Fitting a minibinder to the strand edge of a DUF2493 protein

The exposed edge of a β-strand poses two chemical problems at once. Its backbone amides and carbonyls need hydrogen-bonding partners to replace the water that a binder displaces, and the side chains around it, some oily and some charged, need compatible neighbours. The site considered here, on a DUF2493 domain-containing protein, is such a strand with a helix alongside it.

The target sequence is: MKIAIVGSRNINVDNIEKYLPENITEIISGGAKGVDTCAKKYALEKNIKFKEFIPQYNHYRKYAPLKRNIDIIEYSDKILIFWDGKSRGTKFVIEECKKRNADFIVYIK

The starting design, a minibinder of 67 residues, is: QDYRAELYIPSPKYGRELPVKITFINGEAKVFLYLRGKPIELKIPYNKDMSFMDFIEQVVKKVKEMD

Predicted complex (target, then binder):
């Protein structure tokens, strides 16, 4: 299972393994601070395959964050979203997941 | 046409995150809060003209008010 782990820049997710299913083949994130960095560190620490989608501003300009979010959602089997209830970037990820009927979970922090 | 959403909302009263499952069927939404595996239906107004995120925010508010 390819699992995306994304969320607000001000959240530090302790004990990421408690949220993960047993059959993980790859962890995906968006390269931001906070949740995304926690996911990267966990994948490296556990020697789990890791893929990072970075906004390509040179190609997509103002659409780069949206395109990055779509790429994450389309590549991943399931998306774990950690949201402080405020951040607009994470709110946009949740909205895009719903629009695309993705398999996602929102953890309010 | 059915949508499902799953949230975990912190509860200081119970010292844990509470699962909340939302099912959108035929323009309606049913919201279930799980306490120790038992579903409790929450009556939260929904209509198709409401934004998805506005509804999610109402669900979070309702659960926190019960705490």
């Amino acid at each position: 299972m390819k699992i995306a782990i994304v969320g607000s820049r001000n959240i530090n997710v302790d004990n990421i393994e408690k949220y993960l299913p047993e059959n993980i083949t790859e962890i995906i994130s968006g390269g931001a601070k906070g949740v995304d960095t926690c996911a990267k560190k966990y994948a490296l620490e556990k020697n789990i395959k890791f893929k990072e989608f970075i906004p390509q501003y040179n190609h997509y300009r103002k659409y780069a964050p949206l395109k990055r979010n779509i790429d994450i959602i389309e590549y991943s089997d399931k998306i774990l979203i950690f949201w402080d209830g405020k951040s607009r970037g994470t709110k946009f990820v949740i909205e895009e997941c719903k629009k695309r009927n993705a398999d996602f979970i929102v953890y309010i922090k | 046409q059915d949508y499902r959403a799953e949230l975990y909302i912190p509860s200081p009263k119970y010292g844990r995150e509470l699962p909340v499952k939302i099912t959108f069927i035929n323009g309606e939404a049913k919201v279930f809060l799980y306490l120790r595996g038992k579903p409790i239906e929450l009556k939260i107004p929904y209509n198709k003209d409401m934004s998805f995120m506005d509804f999610i925010e109402q669900v979070v508010k309702k659960v926190k008010e019960m705490d």

Structures and binding effects alike are evaluated in silico, not measured. The binder lays its first strand along the target's strand and brings a helix against the adjoining surface. Every mutation is made in the binder, and each variant is compared with the parent sequence, meaning the best design up to that point.

The first variant has glutamine in place of Phe52, a helix residue that rests against target Lys98. Predicted binding is greatly diminished, and no reliable bound arrangement emerges. Lysine has a hydrocarbon stem beneath its charge, and a polar amide probably covers that stem less well than a phenyl ring does.

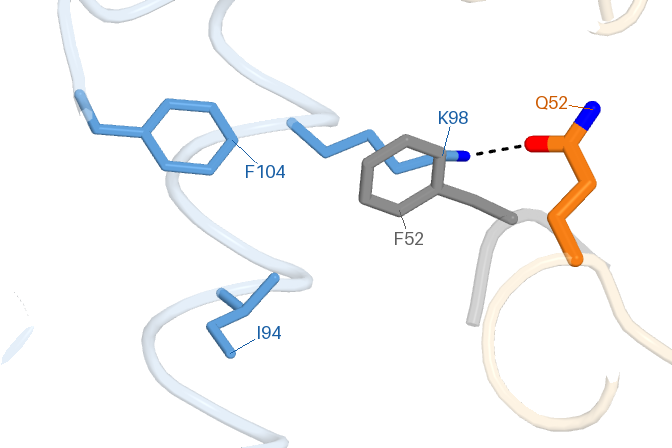
Glutamine in place of Phe52, near target Ile94, Lys98 and Phe104, with the old side chain gray, the new one orange and target residues blue. In every panel, a dashed line is a polar contact in that particular model; some don't hold up in repeat predictions, and the text doesn't count them.

Proline in place of Ser51 alters a loop residue that has no steady contact with the target. Under this mutation, computed affinity goes up, and the variant becomes the parent sequence. Proline makes no steady contact either, but binder Tyr3 gains a hydrogen bond to the backbone of target Ala102, and binder Phe24 meets target Lys98. By restricting the backbone just before the helix, proline may help position these other residues.

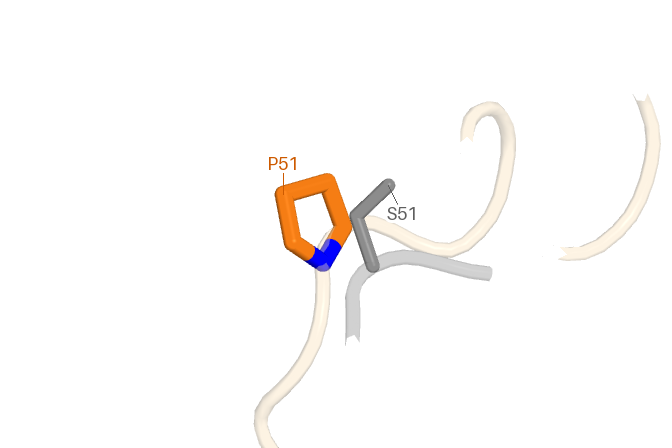
Proline in place of Ser51, with no target residue near enough to be drawn.

Another variant combines valine in place of Tyr8 with leucine in place of Glu17. Tyr8 lies against target Ile105 and Tyr107 and forms backbone hydrogen bonds with target Val106 and Ile108, while Glu17 makes a salt bridge to target Lys109. The predicted verdict is much worse binding, with no dependable placement of the binder. Losing the ring, the charge pair or both could be responsible.

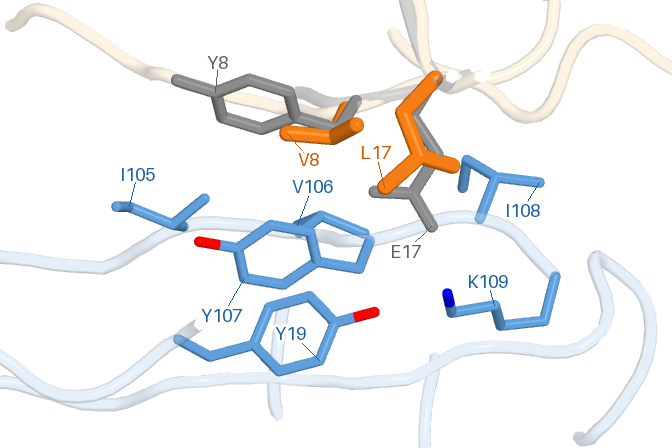
Valine in place of Tyr8 and leucine in place of Glu17, overlaid on the parent's bound position, with target Tyr19 and Ile105 through Lys109.

Aspartate in place of Glu6 is paired with tyrosine in place of Phe52. In the parent, Glu6 touches target Ile105 and pairs its backbone with target Val106, and Phe52 touches target Ile94 and Lys98. In the calculation, the pair appears to compromise binding severely. Aspartate retains the contacts of Glu6, whereas tyrosine loses target Ile94. Binder Ile9 settles against target Ile108, but binder Tyr3 releases target Asn101 and Ala102, and binder Phe24 leaves target Lys98. The added hydroxyl may fit poorly, although its effect cannot be separated from that of the aspartate.

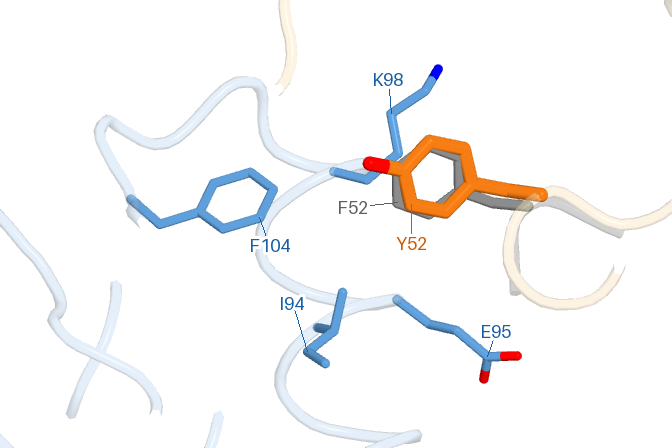
Tyrosine in place of Phe52, near target Ile94, Glu95, Lys98 and Phe104.

Histidine in place of Tyr3 changes a first-strand residue that touches target Lys98, Asn101 and Phe104 and hydrogen-bonds to the backbone of target Ala102. Carrying it, the design is expected to bind more weakly than the parent. Histidine keeps only the contact with target Asn101, which suggests that the smaller ring lacks the reach of tyrosine and its hydroxyl.

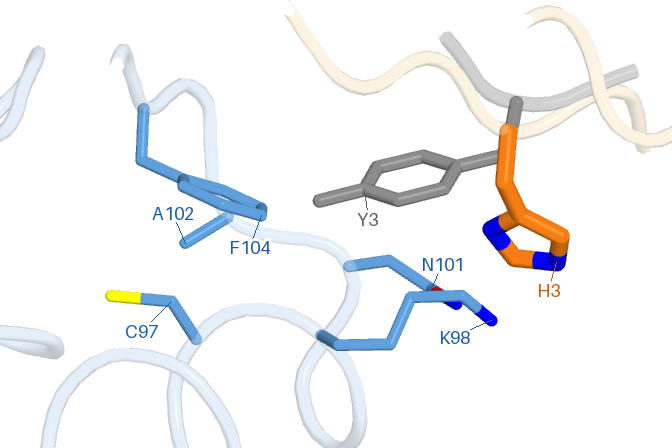
Histidine in place of Tyr3, near target Lys98, Asn101, Ala102 and Phe104.

Lysine in place of Glu6 reverses a charge beside target Ile105 and Val106. The predicted outcome is essentially no change in affinity, and the parent is retained. Lysine preserves both the packing and the backbone hydrogen bond, although binder Phe24 loses target Lys98. The sign of the charge seems to matter little here.

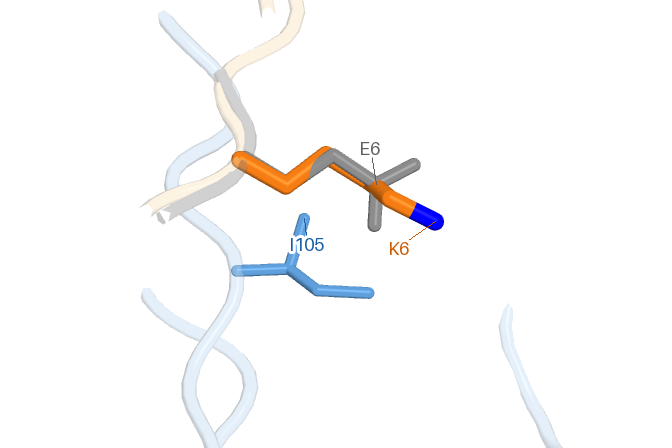
Lysine in place of Glu6, beside target Ile105.

Next, leucine in place of Met53 is examined. This helix methionine nestles among target Trp83, Lys91, Ile94 and Glu95. Modelled binding is sharply diminished, and the binder cannot be placed with confidence. Since both residues are hydrophobic, the likely difficulty is shape: leucine forks at its γ-carbon, where methionine is slender.

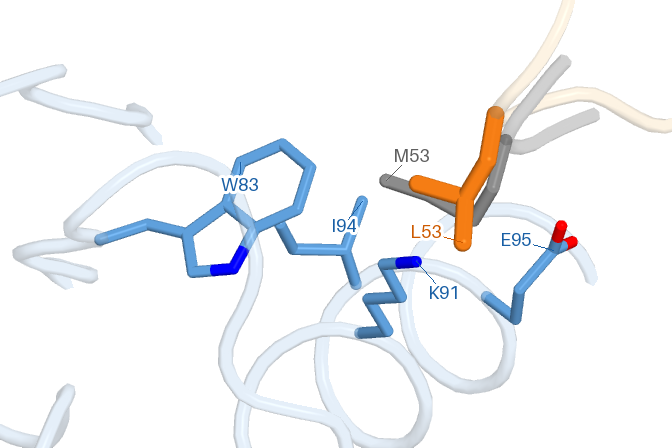
Leucine in place of Met53, among target Trp83, Lys91, Ile94 and Glu95.

Glutamate in place of Met53 brings a charge to the same patch. Predicted affinity goes down. The binder adopts a different orientation, in which glutamate touches target Trp83 and forms a salt bridge with target Lys91 but does not reach target Ile94 or Glu95. The new ion pair apparently fails to repay the lost nonpolar packing.

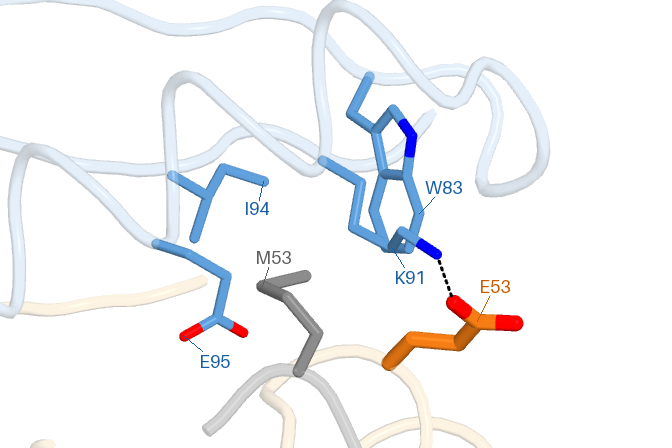
Glutamate in place of Met53, among target Trp83, Lys91, Ile94 and Glu95.

Asparagine in place of Ile9 alters a first-strand residue that only grazes target Ile108. Binding is computed to worsen greatly, and no trustworthy complex results. So slight a contact does not explain the loss. Isoleucine favors β-structure far more than asparagine does, so it may be supporting the binder's own strand.

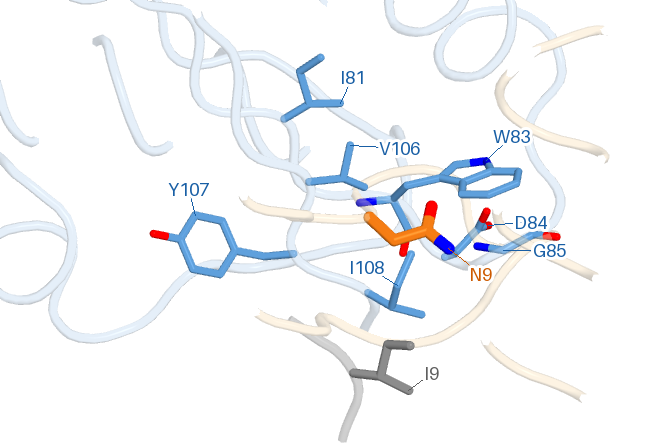
Asparagine in place of Ile9, overlaid on the parent's bound position, with target residues including Trp83, Val106 and Ile108.

Glutamate in place of Phe52 puts an acid where the ring meets target Ile94 and Lys98. According to the prediction, this compromises binding heavily. Glutamate forms a salt bridge to target Lys98, which binder Ile56 now also touches, but the contact with target Ile94 disappears. Binder Tyr3 loses target Asn101 and Ala102, and binder Phe24 loses target Lys98. Complementary charge again seems a poor substitute for a fitted hydrophobic group.

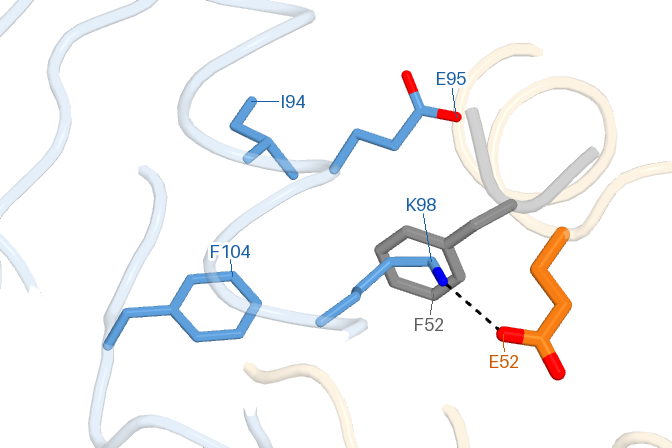
Glutamate in place of Phe52, near target Ile94, Glu95, Lys98 and Phe104.

Phenylalanine in place of Ile25 comes together with isoleucine in place of Met53. Ile25, in the second strand, has no lasting target contact, while Met53 touches target Trp83, Lys91, Ile94 and Glu95. With both mutations, the design is predicted to be a stronger binder, and it becomes the parent sequence. Ile53 keeps the same partners and Phe25 acquires none, so the contacts neither explain the gain nor assign it to one mutation. Isoleucine is at least accommodated in this setting, perhaps because it branches closer to the backbone than leucine.

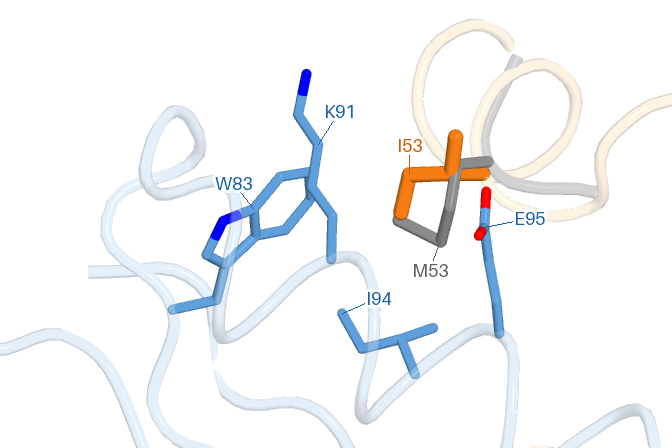
Isoleucine in place of Met53, among target Trp83, Lys91, Ile94 and Glu95.

Leucine in place of Tyr3 is combined with tryptophan in place of Phe52. In the new parent, Tyr3 contacts target Lys98, Asn101, Ala102 and Phe104, and Phe52 contacts target Ile94, Lys98 and Phe104. The predicted outcome is a large loss of affinity, with no well-defined binding mode. Leucine cannot supply tyrosine's side-chain hydrogen bond, and tryptophan may be too bulky, but either mutation could dominate.

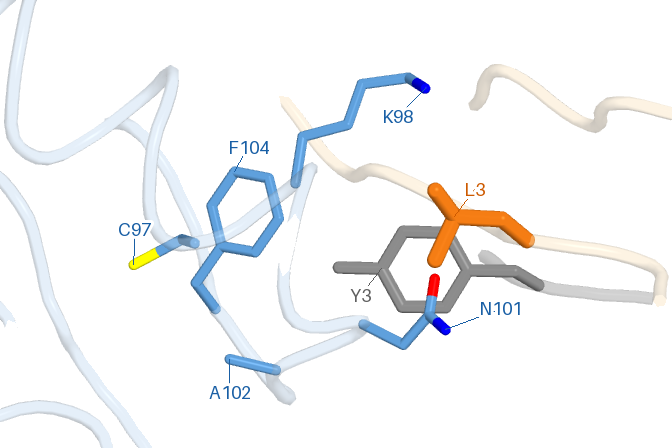
Leucine in place of Tyr3, near target Lys98, Asn101, Ala102 and Phe104.

Phenylalanine in place of Tyr8 removes the hydroxyl from the ring lying against target Ile105 and Tyr107. Modelled binding is practically unaffected, and the parent keeps its tyrosine. Phenylalanine maintains the packing and backbone hydrogen bonds, though binder Glu6 slips off target Ile105. The hydroxyl therefore looks dispensable.

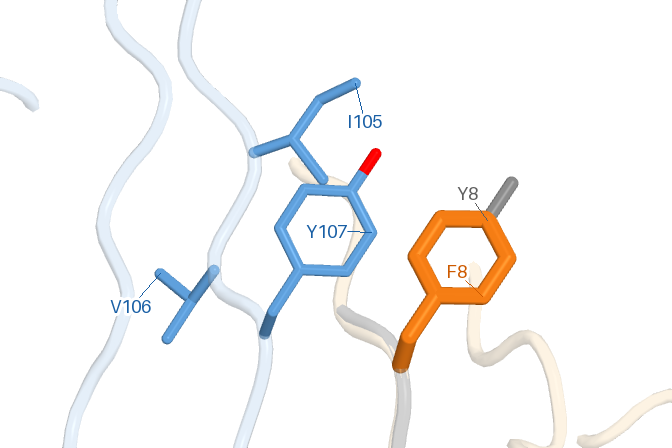
Phenylalanine in place of Tyr8, beside target Ile105, Val106 and Tyr107.

Serine in place of Tyr8 removes that same ring, and is accompanied by tyrosine in place of Glu57, a helix residue that touches target Trp83 and forms a salt bridge with target Lys91. Under these mutations, computed affinity falls steeply. Serine keeps the backbone bonds and target Tyr107 but loses target Ile105. Tyr57 stays against target Trp83 and trades the salt bridge for a hydrogen bond to the backbone of target Gly85. Elsewhere, binder Leu7 gains target Val106 and binder Val60 loses target Ile108. Whichever mutation matters more, strand pairing alone seems insufficient.

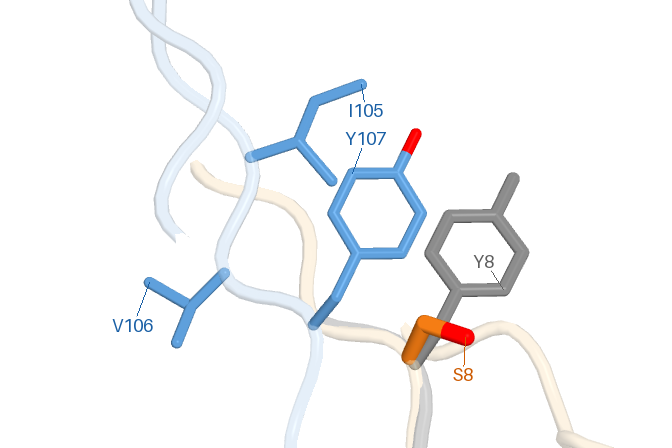
Serine in place of Tyr8, beside target Ile105, Val106 and Tyr107.

Arginine in place of Phe52 replaces the ring that meets target Ile94, Lys98 and Phe104. The computed verdict is far poorer binding, and the binder finds no convincing position. A positive charge is probably unwelcome between nonpolar residues and a lysine.

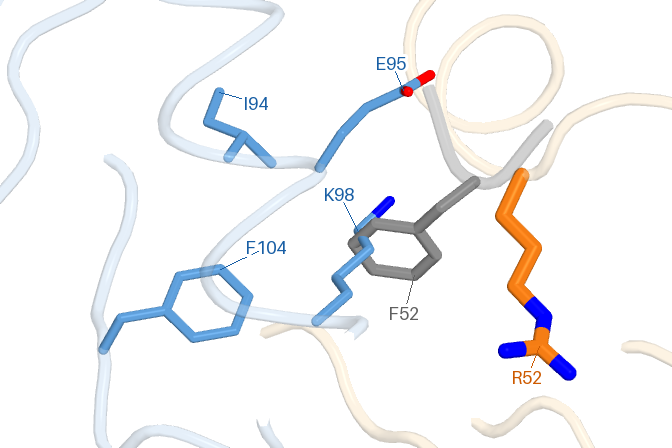
Arginine in place of Phe52, near target Ile94, Glu95, Lys98 and Phe104.

Alanine in place of Val60 shortens a helix side chain that rests on target Ile108. In the model, this appears to weaken binding. Alanine scarcely reaches that isoleucine, and binder Ala5 loses target Phe104, although binder Leu7 gains target Val106. Valine's methyl groups likely fill a space that alanine leaves open.

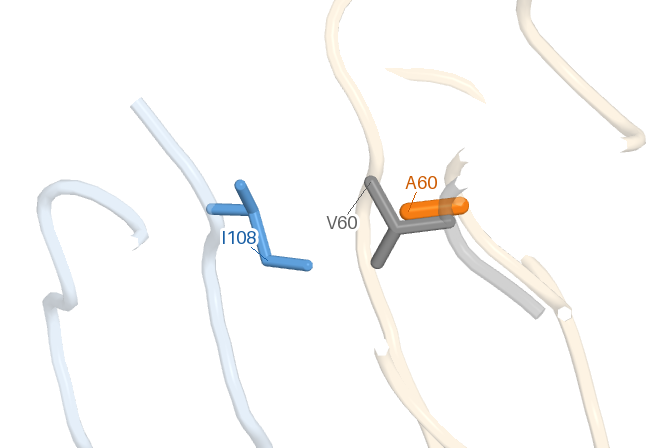
Alanine in place of Val60, beside target Ile108.

Glutamate in place of Tyr46 changes a loop residue that just brushes target Lys98. This variant is expected to be a much weaker binder than the parent. Glutamate makes no steady target contact, but that small difference hardly accounts for the result. The tyrosine may instead help organize the binder's own fold.

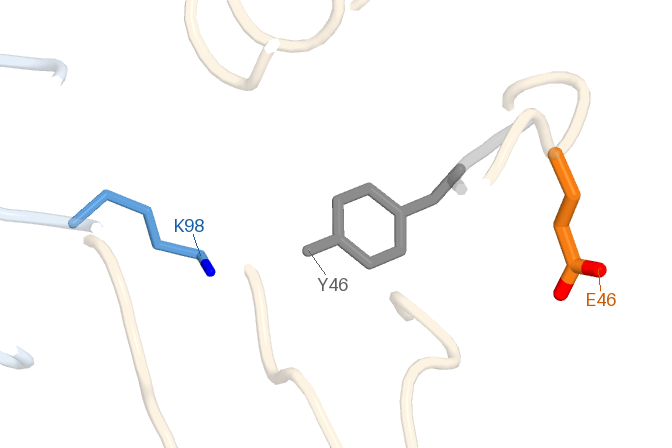
Glutamate in place of Tyr46, near target Lys98.

Valine in place of Ala5 enlarges a first-strand side chain that touches target Phe104. The predicted outcome is a gain of affinity, and the mutation is kept. Valine remains against target Phe104, while binder Tyr3 gives up that contact and binder Leu7 now lies against target Val106 and Ile108. Valine's greater bulk and preference for β-structure plausibly seat the strand more snugly.

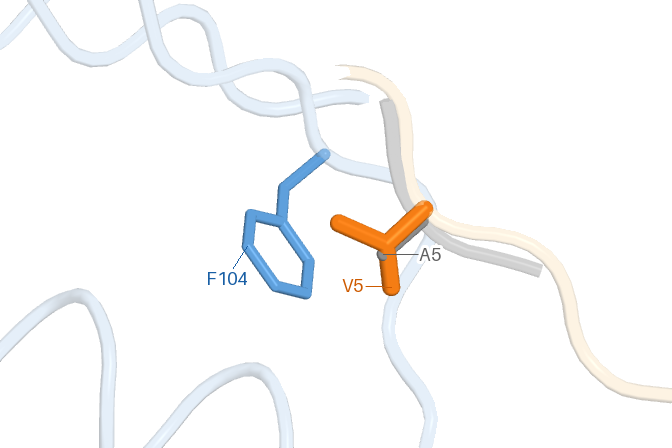
Valine in place of Ala5, beside target Phe104.

The best design overall carries valine in place of Ala5, phenylalanine in place of Ile25, proline in place of Ser51 and isoleucine in place of Met53. It is predicted to bind far better than the starting design, and its interface is modelled with confidence.

Its sequence is: QDYRVELYIPSPKYGRELPVKITFFNGEAKVFLYLRGKPIELKIPYNKDMPFIDFIEQVVKKVKEMD

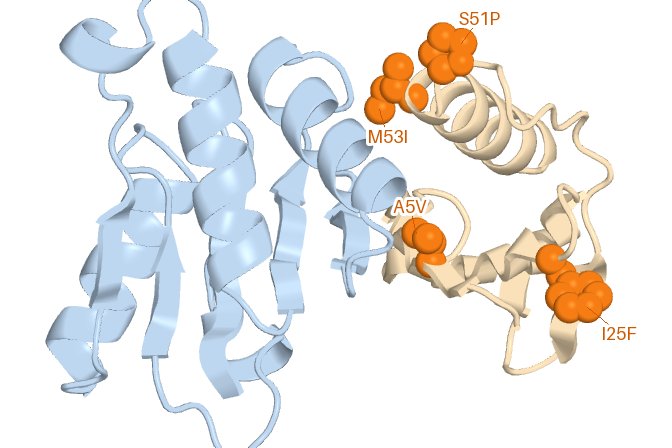
The whole final complex, with the target pale blue, the binder pale orange and the side chains that differ from the start as orange spheres.

For this target, the predictions favor a binder strand that pairs through the backbone at positions 6 and 8 with target Val106 and Ile108, surrounded by fitted nonpolar side chains. They favor valine at binder position 5 against target Phe104, tyrosine or phenylalanine at position 8 over target Ile105 and Tyr107, and tyrosine at position 3 to reach the backbone of target Ala102. Position 6 accepts glutamate or lysine. On the binder's helix, the preferred residues are phenylalanine at 52 against target Ile94, Lys98 and Phe104, isoleucine (tested only alongside Phe25) or methionine at 53 beside target Trp83, and valine at 60 against target Ile108. Binder Glu17 and Glu57 form salt bridges to target Lys109 and Lys91, respectively, though neither is tested alone.

The predictions disfavor polar or charged residues at binder position 52 and glutamate or leucine at 53, even where a salt bridge to a target lysine is on offer. They also favor Ile9, Tyr46 and Pro51, binder residues that have little or no contact with the target and probably hold the contacting side chains in place.